The target is a DUF6504 domain-containing protein from the Cyanobacteriota/Melainabacteria group.

Target sequence: MKVDAKIKVAVIFEKGQVLPRWFVWEDRKYDVRSINYTWSDYQGDEKITRFAVSDGSNSYELAFNSKQISWRLHKVYSSP

Starting binder sequence: MSKEEVEREVKKIAKKVEKMLKEGKSAEEIFEEARKDLLKLYEKNGGKVSSLSNLVIRNPEKGRPYAMSQVLDDDDIESNLDFFKDFLESL

Backbone model:
């Protein structure tokens, strides 16, 4: 399900990377239990780093815009 | 405020939080003190601090810095403070 909502993310810095640890969406906290895939693309000249993550129940695509220093929840993948 | 001034003030807040962590203060005690500083910064900057600053806390025992994105933004200040409180509890 495409959401594309602005979110707040708590991160750790590890080996020169910014890794999401948990995020808040619609006043609820979601723990990042695993980061399953990470990739990057561009919107114009803005680099977007994307994280496919799981909270143990659902999967999410988080998008980090390094130029704006902002995070969006792009997609939610719920279990049937 | 300029981008550099905001970053400097956010670093001061982070240092205060780190000091209170070393003193063994609870997340609640730290929040009650640090929220005042964040509110002052928000008022000074006309509520436009959020996406250009990260609050970075270094825990020397763990060696990995934690950061919250969007320390303050144009949205609901109460939501930002709730996020900050949760962040402090996660340290």
């Amino acid at each position: 399900m495409k959401v594309d909502a602005k979110i707040k993310v708590a991160v750790i810095f590890e080996k020169g990377q910014v890794l999401p640890r948990w995020f808040v969406w619609e006043d609820r906290k979601y723990d990042v239990r695993s980061i399953n895939y990470t990739w990057s693309d561009y919107q114009g000249d803005e680099k977007i780093t994307r994280f496919a993550v799981s909270d143990g129940s659902n999967s999410y695509e988080l998008a980090f815009n390094s130029k704006q220093i902002s995070w969006r929840l792009h997609k939610v993948y719920s279990s049937p | 405020m300029s981008k550099e001034e905001v970053e400097r003030e956010v670093k001061k807040i982070a240092k205060k939080v780190e000091k209170m962590l070393k003193e063994g203060k609870s997340a609640e005690e730290i929040f009650e003190e640090a929220r005042k500083d964040l509110l002052k910064l928000y008022e000074k900057n006309g509520g436009k601090v959020s996406s250009l600053s990260n609050l970075v806390i270094r825990n020397p025992e763990k060696g990995r810095p934690y950061a919250m994105s969007q320390v303050l933004d144009d949205d609901d200040i109460e939501s930002n403070l709730d996020f900050f409180k949760d962040f402090l509890e996660s340290l």

Every structure and binding effect described here is computed, not measured.

## Variant 1: D73W, F83E

Binder Asp73 forms a salt bridge with target Lys6, and Phe83 rests against target Lys8, Val9, Trp22 and Val24. Following these edits, predicted binding is greatly reduced, so the starting design remains the current lead. No reliable complex emerges. Losing the charge pair and placing a carboxylate on a largely nonpolar patch could both contribute.

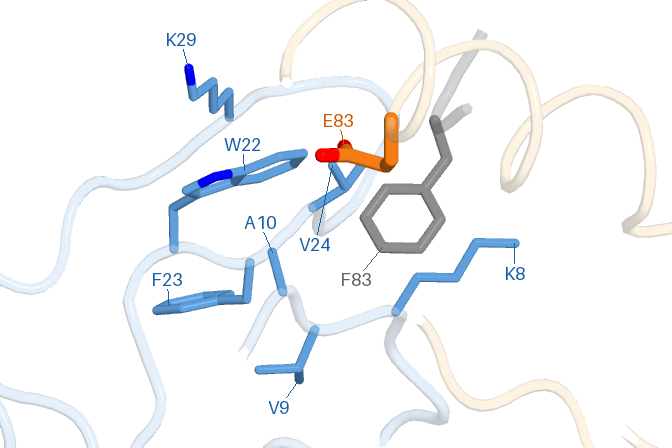
F83E overlaid on the earlier pose near target Val9, Trp22 and Val24, with the old side chain gray, the new orange and target residues blue. In every panel, a dashed line is a polar contact in that particular model; the description keeps to bonds found in a majority of the models.

## Variant 2: A67L, S79M, F83Y, D86N

Binder Ala67 pairs its backbone with target Val11 and touches Phe13. In the binder's third helix, Ser79 grazes target Lys8 and Asp27, while Phe83 and Asp86 both meet target Trp22. Evaluated computationally, the edits hurt binding severely. The placement becomes uncertain, perhaps because larger side chains crowd the interface.

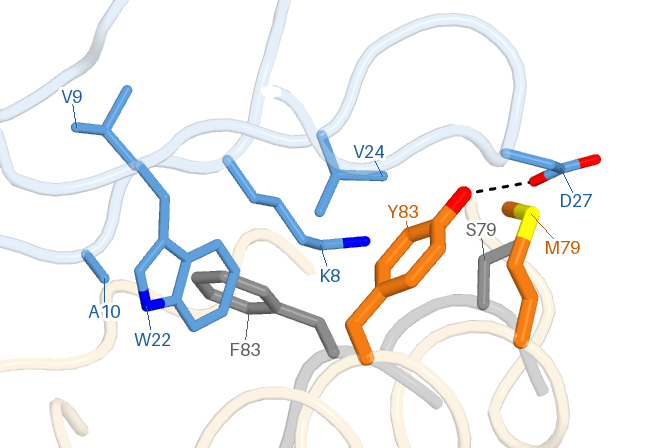
F83Y and S79M with target Lys8, Trp22, Val24 and Asp27.

## Variant 3: V10L, P65I, A67V, M68Y

Binder Val10 has no lasting target contact. In the binder's second strand, Pro65 and Ala67 hydrogen-bond to the target backbone and touch its Phe13, while Met68 brushes target Val9. The predicted effect on binding is an improvement, and this variant becomes the current lead.

Binder Val67 adds side-chain contact with target Val11, and Tyr68 lies against target Lys8, Ala10 and Trp22. Ile65 keeps its backbone bond but loses the packing with target Phe13. Binder Phe83 shifts from target Lys8 and Val9 toward Asp27 and Lys29, and binder Asp86 gains a salt bridge to that Lys29. Fuller packing and strand-favoring side chains may share the credit.

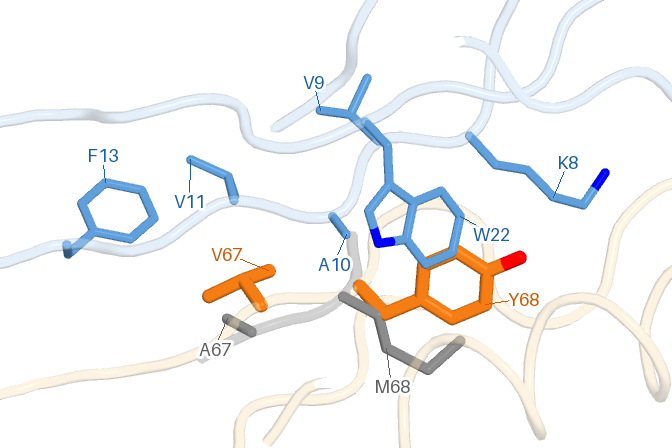
A67V and M68Y with target Lys8, Ala10, Val11, Phe13 and Trp22.

## Variant 4: L21I, N80E

Binder Leu21 makes no steady target contact, while Asn80 hydrogen-bonds to target Lys8. Per the model, the edits probably enhance recognition, and both are kept. Glu80 forms a salt bridge with that lysine, and binder Gln70 gains hydrogen bonds to target Ile7 and Lys8. Charge complementarity is a plausible reason.

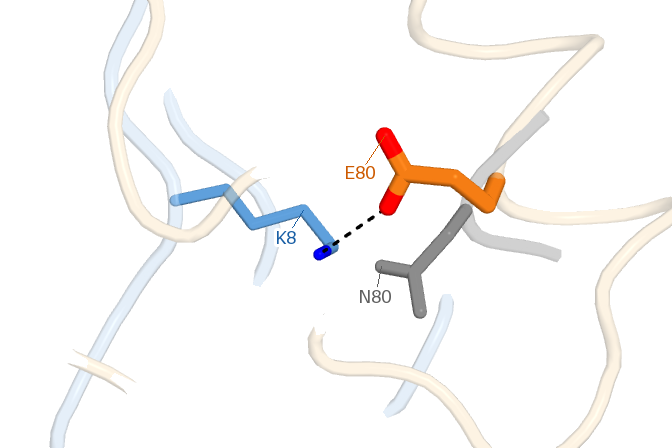
N80E with target Lys8.

## Variant 5: R64K, D86E

Binder Arg64 touches target Ile12 and forms a salt bridge with Glu14. Binder Asp86 meets target Trp22 and pairs with Lys29. If the binder takes on these edits, its predicted engagement will be greatly impaired. Glu86 retains its salt bridge, but Lys64 does not, suggesting that arginine's reach and broad guanidinium group matter.

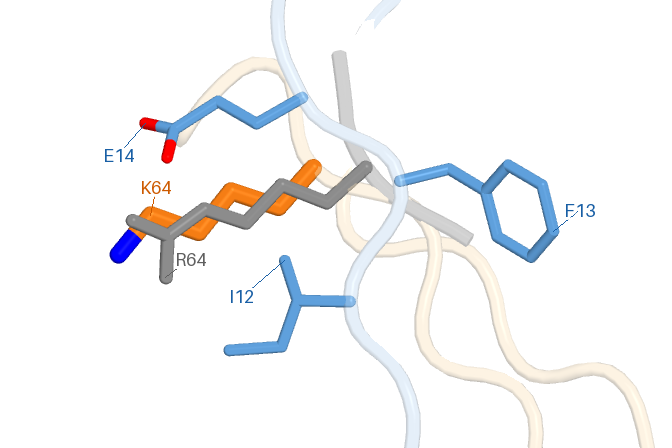
R64K with target Ile12, Phe13 and Glu14.

## Variant 6: Y66F, Q70N

Binder Tyr66 touches target Ile12, while Gln70 lies along target Lys6, Ile7 and Lys8, hydrogen-bonding to the backbone. Should these edits be made, recognition is expected to deteriorate sharply. Phe66 now meets target Val11 and Phe13, and Asn70 meets target Ser70, implying a displaced binder. The shorter amide may be unable to hold the original alignment.

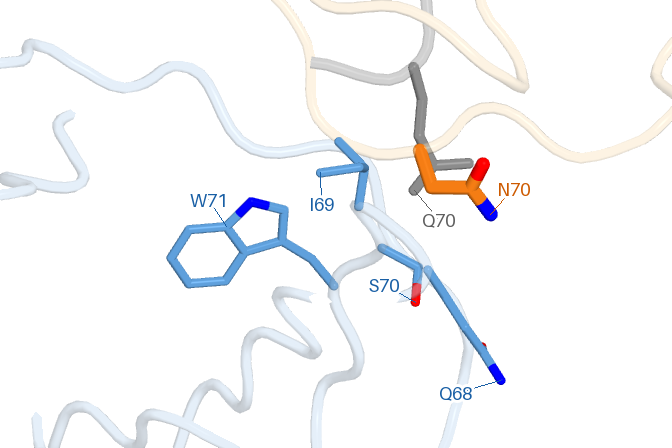
Q70N, with the old binder overlaid on the new pose, near target Gln68, Ile69, Ser70 and Trp71.

## Variant 7: I65M, S69D

Binder Ile65 pairs with the backbone of target Phe13. Binder Ser69 pairs with target Val9, and its hydroxyl bonds to the backbone of target Ile7 and Val9. Following these edits, predicted binding falls steeply. The model finds no dependable arrangement, possibly because aspartate cannot donate hydrogen bonds as the hydroxyl does.

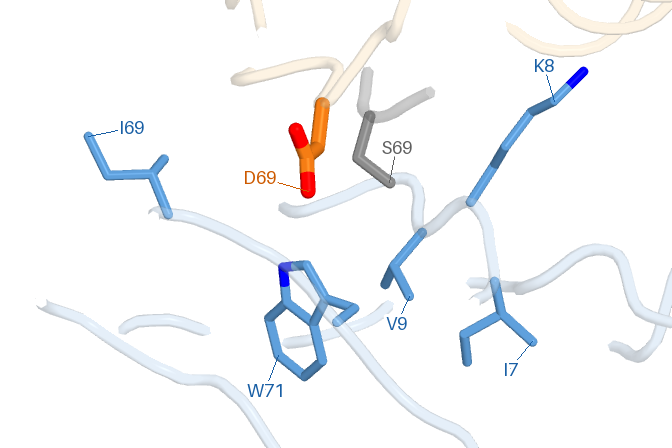
S69D with target Ile7, Lys8, Val9 and Trp71.

## Variant 8: K11E, L52Q

Binder Lys11 has no persistent target contact, and Leu52, in a loop, skims target Gln68 and Ser70. In the modelled evaluation, the edits help binding, and both join the current lead. Gln52 hydrogen-bonds to target Gln68, so an amide may suit this polar spot better than leucine. Glu11 remains out of contact.

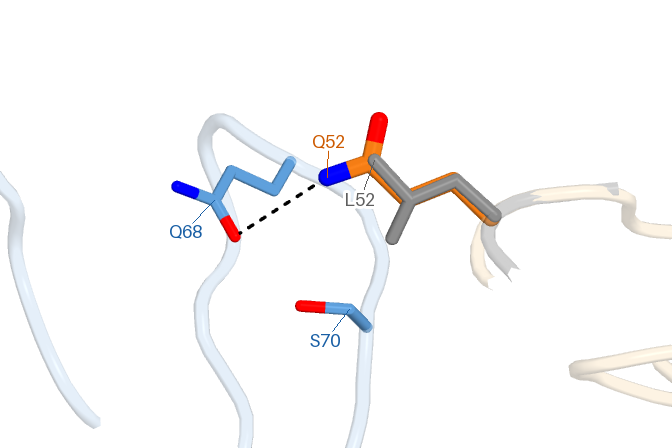
L52Q with target Gln68 and Ser70.

## Variant 9: I65P, V67L

Binder Ile65 and Val67 pair with the backbone of target Phe13 and Val11, and Val67 nestles against both side chains. The predicted effect, judged against the current lead, is a large reduction in binding. The complex is poorly defined. Since the starting design accommodates Pro65, suspicion falls on the longer Leu67.

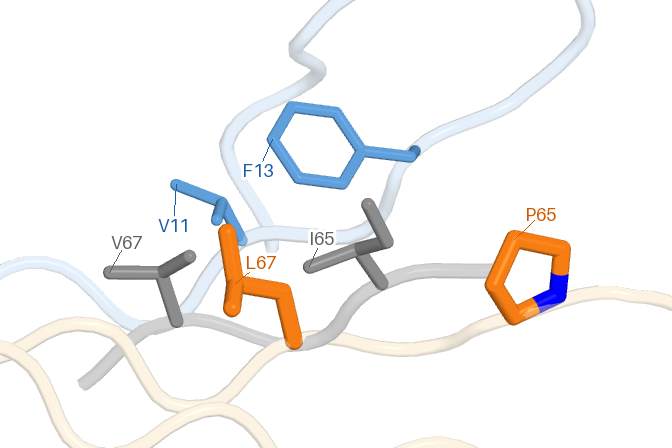
V67L and I65P with target Val11 and Phe13.

## Variant 10: Q70G, V71D

Binder Gln70 holds the target's Lys6 to Lys8 stretch, while Val71 only grazes target Lys8. Per the model, these edits probably impair recognition severely. No trustworthy placement remains. Glycine removes the amide and loosens the loop, which a new acid near the lysine apparently cannot offset.

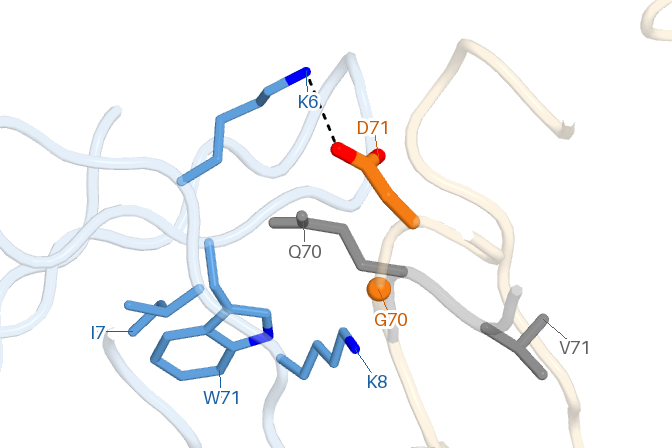
Q70G and V71D with target Lys6, Ile7, Lys8 and Trp71.

## Variant 11: N54F, E80R

Binder Asn54, in the first strand, hydrogen-bonds to the backbone of target Ile69, and Glu80 pairs with target Lys8. With these edits, predicted engagement is greatly impaired. The binding mode is unresolved. Phenylalanine cannot supply the hydrogen bond, and arginine probably repels the lysine.

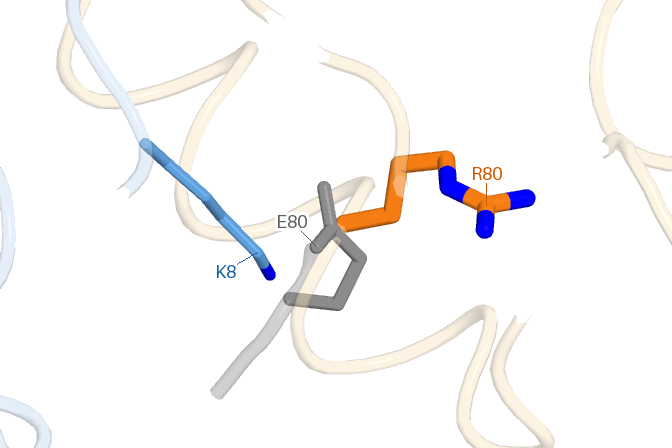
E80R with target Lys8.

## Variant 12: G63R, V67R

Binder Gly63 sits lightly beside target Phe13, Glu14 and Lys15, and Val67 contacts target Val11 and Phe13. Should both become arginine, recognition is predicted to deteriorate greatly. The model cannot place the binder reliably. A long, charged side chain at binder position 67 seems ill suited to its hydrophobic neighbors.

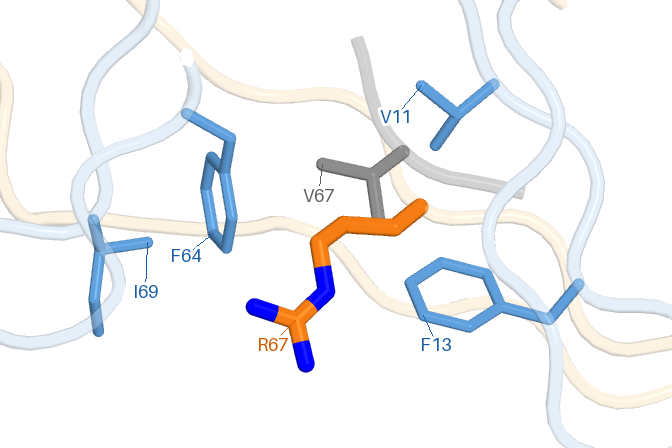
V67R with target Val11, Phe13, Phe64 and Ile69.

## Variant 13: G63L, R64E, V67I, F83Q

Binder Gly63 borders target Glu14, with which Arg64 forms its salt bridge. Binder Val67 meets target Val11 and Phe13, and Phe83 meets target Val24 and Asp27. Following these edits, computed binding is much reduced. No clear pose survives. Charge reversal beside target Glu14 and loss of the aromatic ring are likely liabilities, so isoleucine cannot be judged separately.

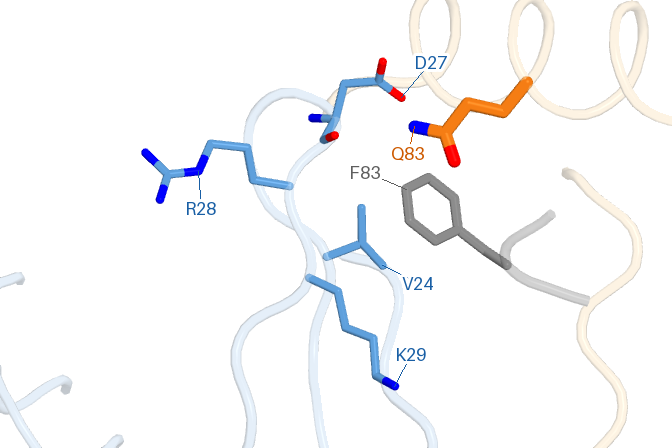
F83Q overlaid on the earlier pose near target Val24, Asp27 and Lys29.

## Variant 14: N54Q, R64K, I65H, F83P

Binder Asn54, Arg64, Ile65 and Phe83 engage target Ile69, Glu14, Phe13 and Val24, respectively. When binding is modelled, the edits hurt it badly. The complex is again uncertain. Proline may disrupt the binder's third helix, though any of the edits could contribute.

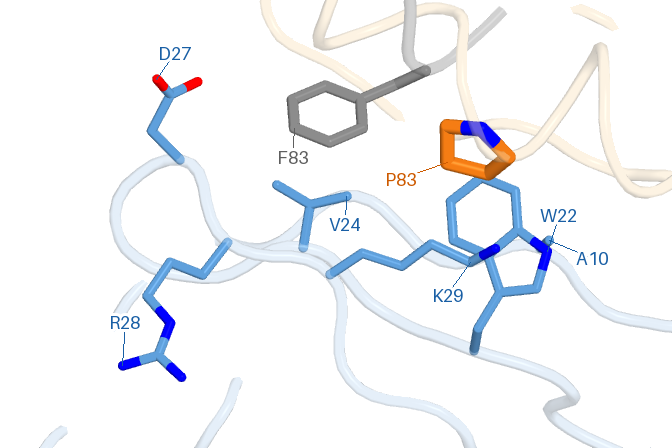
F83P overlaid on the earlier pose near target Trp22, Val24 and Asp27.

## Variant 15: S69G, E80D

Binder Ser69 bonds to target Val9 through both backbone and hydroxyl, and Glu80 pairs with target Lys8. The predicted effect on binding is a large reduction. Gly69 keeps the backbone pairing and Asp80 the salt bridge, leaving only the hydroxyl's bond missing. That hardly explains so large a drop, and glycine's flexibility may also weaken the strand.

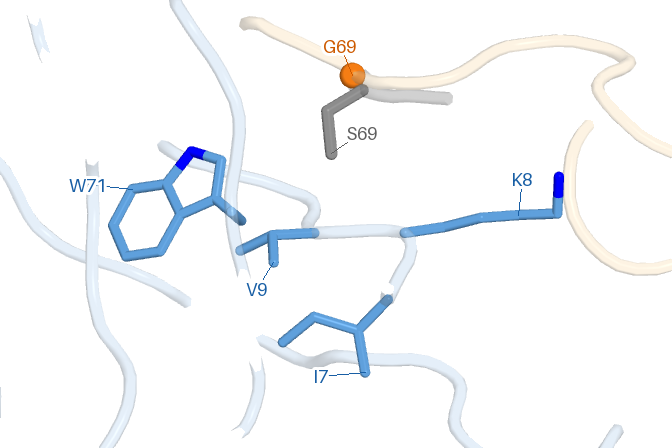
S69G with target Ile7, Lys8, Val9 and Trp71.

## Variant 16: G63H, V67K, Q70Y, F83D

Binder Gly63 lies near target Glu14, Val67 against target Val11 and Phe13, Gln70 along target Ile7 and Lys8, and Phe83 against target Val24 and Asp27. Per the model, the edits probably impair recognition greatly. No credible complex forms, plausibly because charges replace nonpolar contacts and Asp83 would face the target's Asp27.

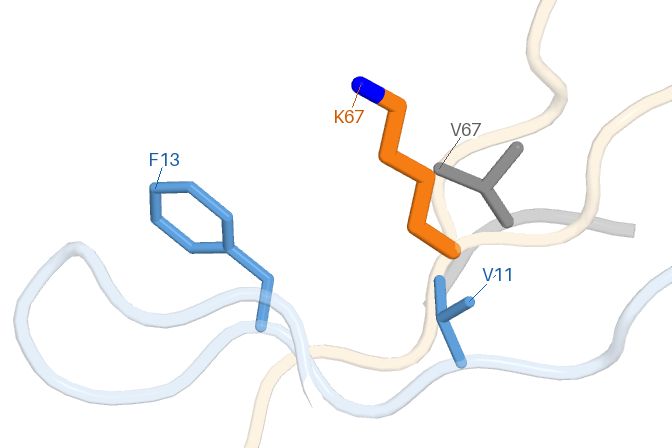
V67K with target Val11 and Phe13.

## Variant 17: V49N, L91I

Neither binder Val49, in a loop, nor the C-terminal Leu91 touches the target consistently. If the binder takes on these edits, its predicted engagement will be enhanced, making this the current lead. Both new residues stay out of contact, while binder Phe83 regains target Lys8 and binder Gln70 releases target Lys6. These small shifts do not clearly explain the gain.

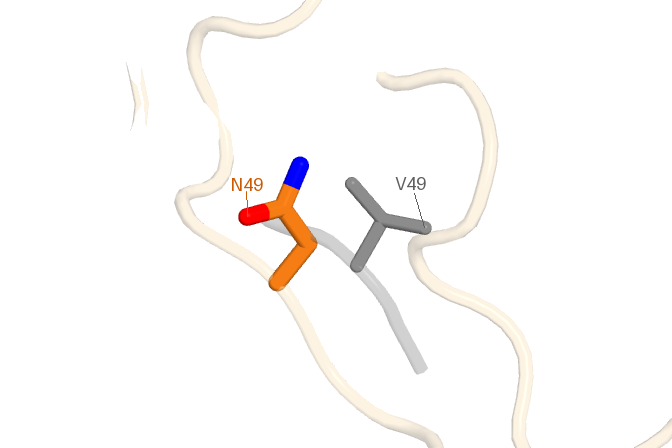
V49N, with no target residue near enough to be drawn.

## Variant 18: R64K, D73Q

Binder Arg64 and Asp73 form salt bridges with target Glu14 and Lys6, respectively. Should these edits be made, recognition is expected to deteriorate. Both bridges vanish, and binder Asp75 approaches the like-charged target Asp27. A new hydrogen bond from binder Tyr68 to target Lys8 apparently fails to compensate.

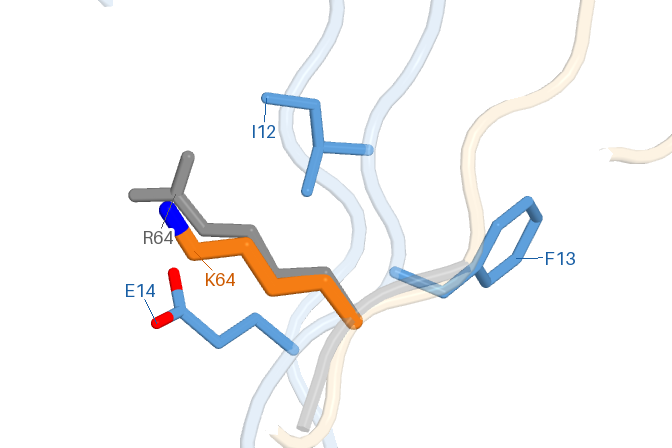
R64K with target Ile12, Phe13 and Glu14.

## The resulting design

The overall best is variant 17, which carries V10L, K11E, L21I, V49N, L52Q, P65I, A67V, M68Y, N80E and L91I. Its interface is confidently modelled, and its predicted binding is far better than the starting design's.

Final sequence: MSKEEVERELEKIAKKVEKMIKEGKSAEEIFEEARKDLLKLYEKNGGKNSSQSNLVIRNPEKGRIYVYSQVLDDDDIESELDFFKDFLESI

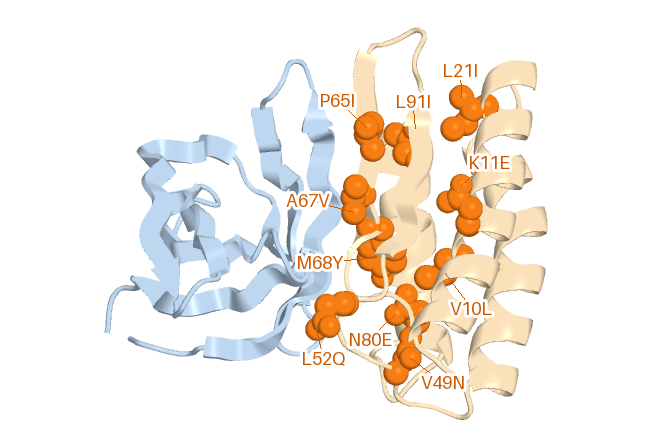
The final complex, with the target pale blue, the binder pale orange and side chains that differ from the start as orange spheres.

## What the target wants

The predictions favor a binder strand that pairs with the backbone of target Val9, Val11 and Phe13 through binder positions 69, 67 and 65. They favor compact, hydrophobic Val67 beside target Phe13, small, polar Ser69, and aromatic Tyr66 and Tyr68 against target Ile12 and Trp22, respectively. Binder Phe83 and Phe87 cover target Val24 and Trp22.

Around this core, the preferred polar partners are binder Arg64 for target Glu14, Asp73 for target Lys6, Glu80 and Asp74 for target Lys8, and Asp86 for target Lys29. The amides of binder Gln70 and Asn54 reach the target backbone at Ile7 and Ile69, and binder Gln52 lies against target Gln68.

Because edits come in groups, individual blame remains an inference. Still, the predictions disfavor leucine or charge at binder position 67, replacing Phe83, reversing complementary charges, and glycine at 69 or 70. Even conservative edits such as R64K and Q70N deserve caution, since side-chain length and shape appear to matter alongside chemistry.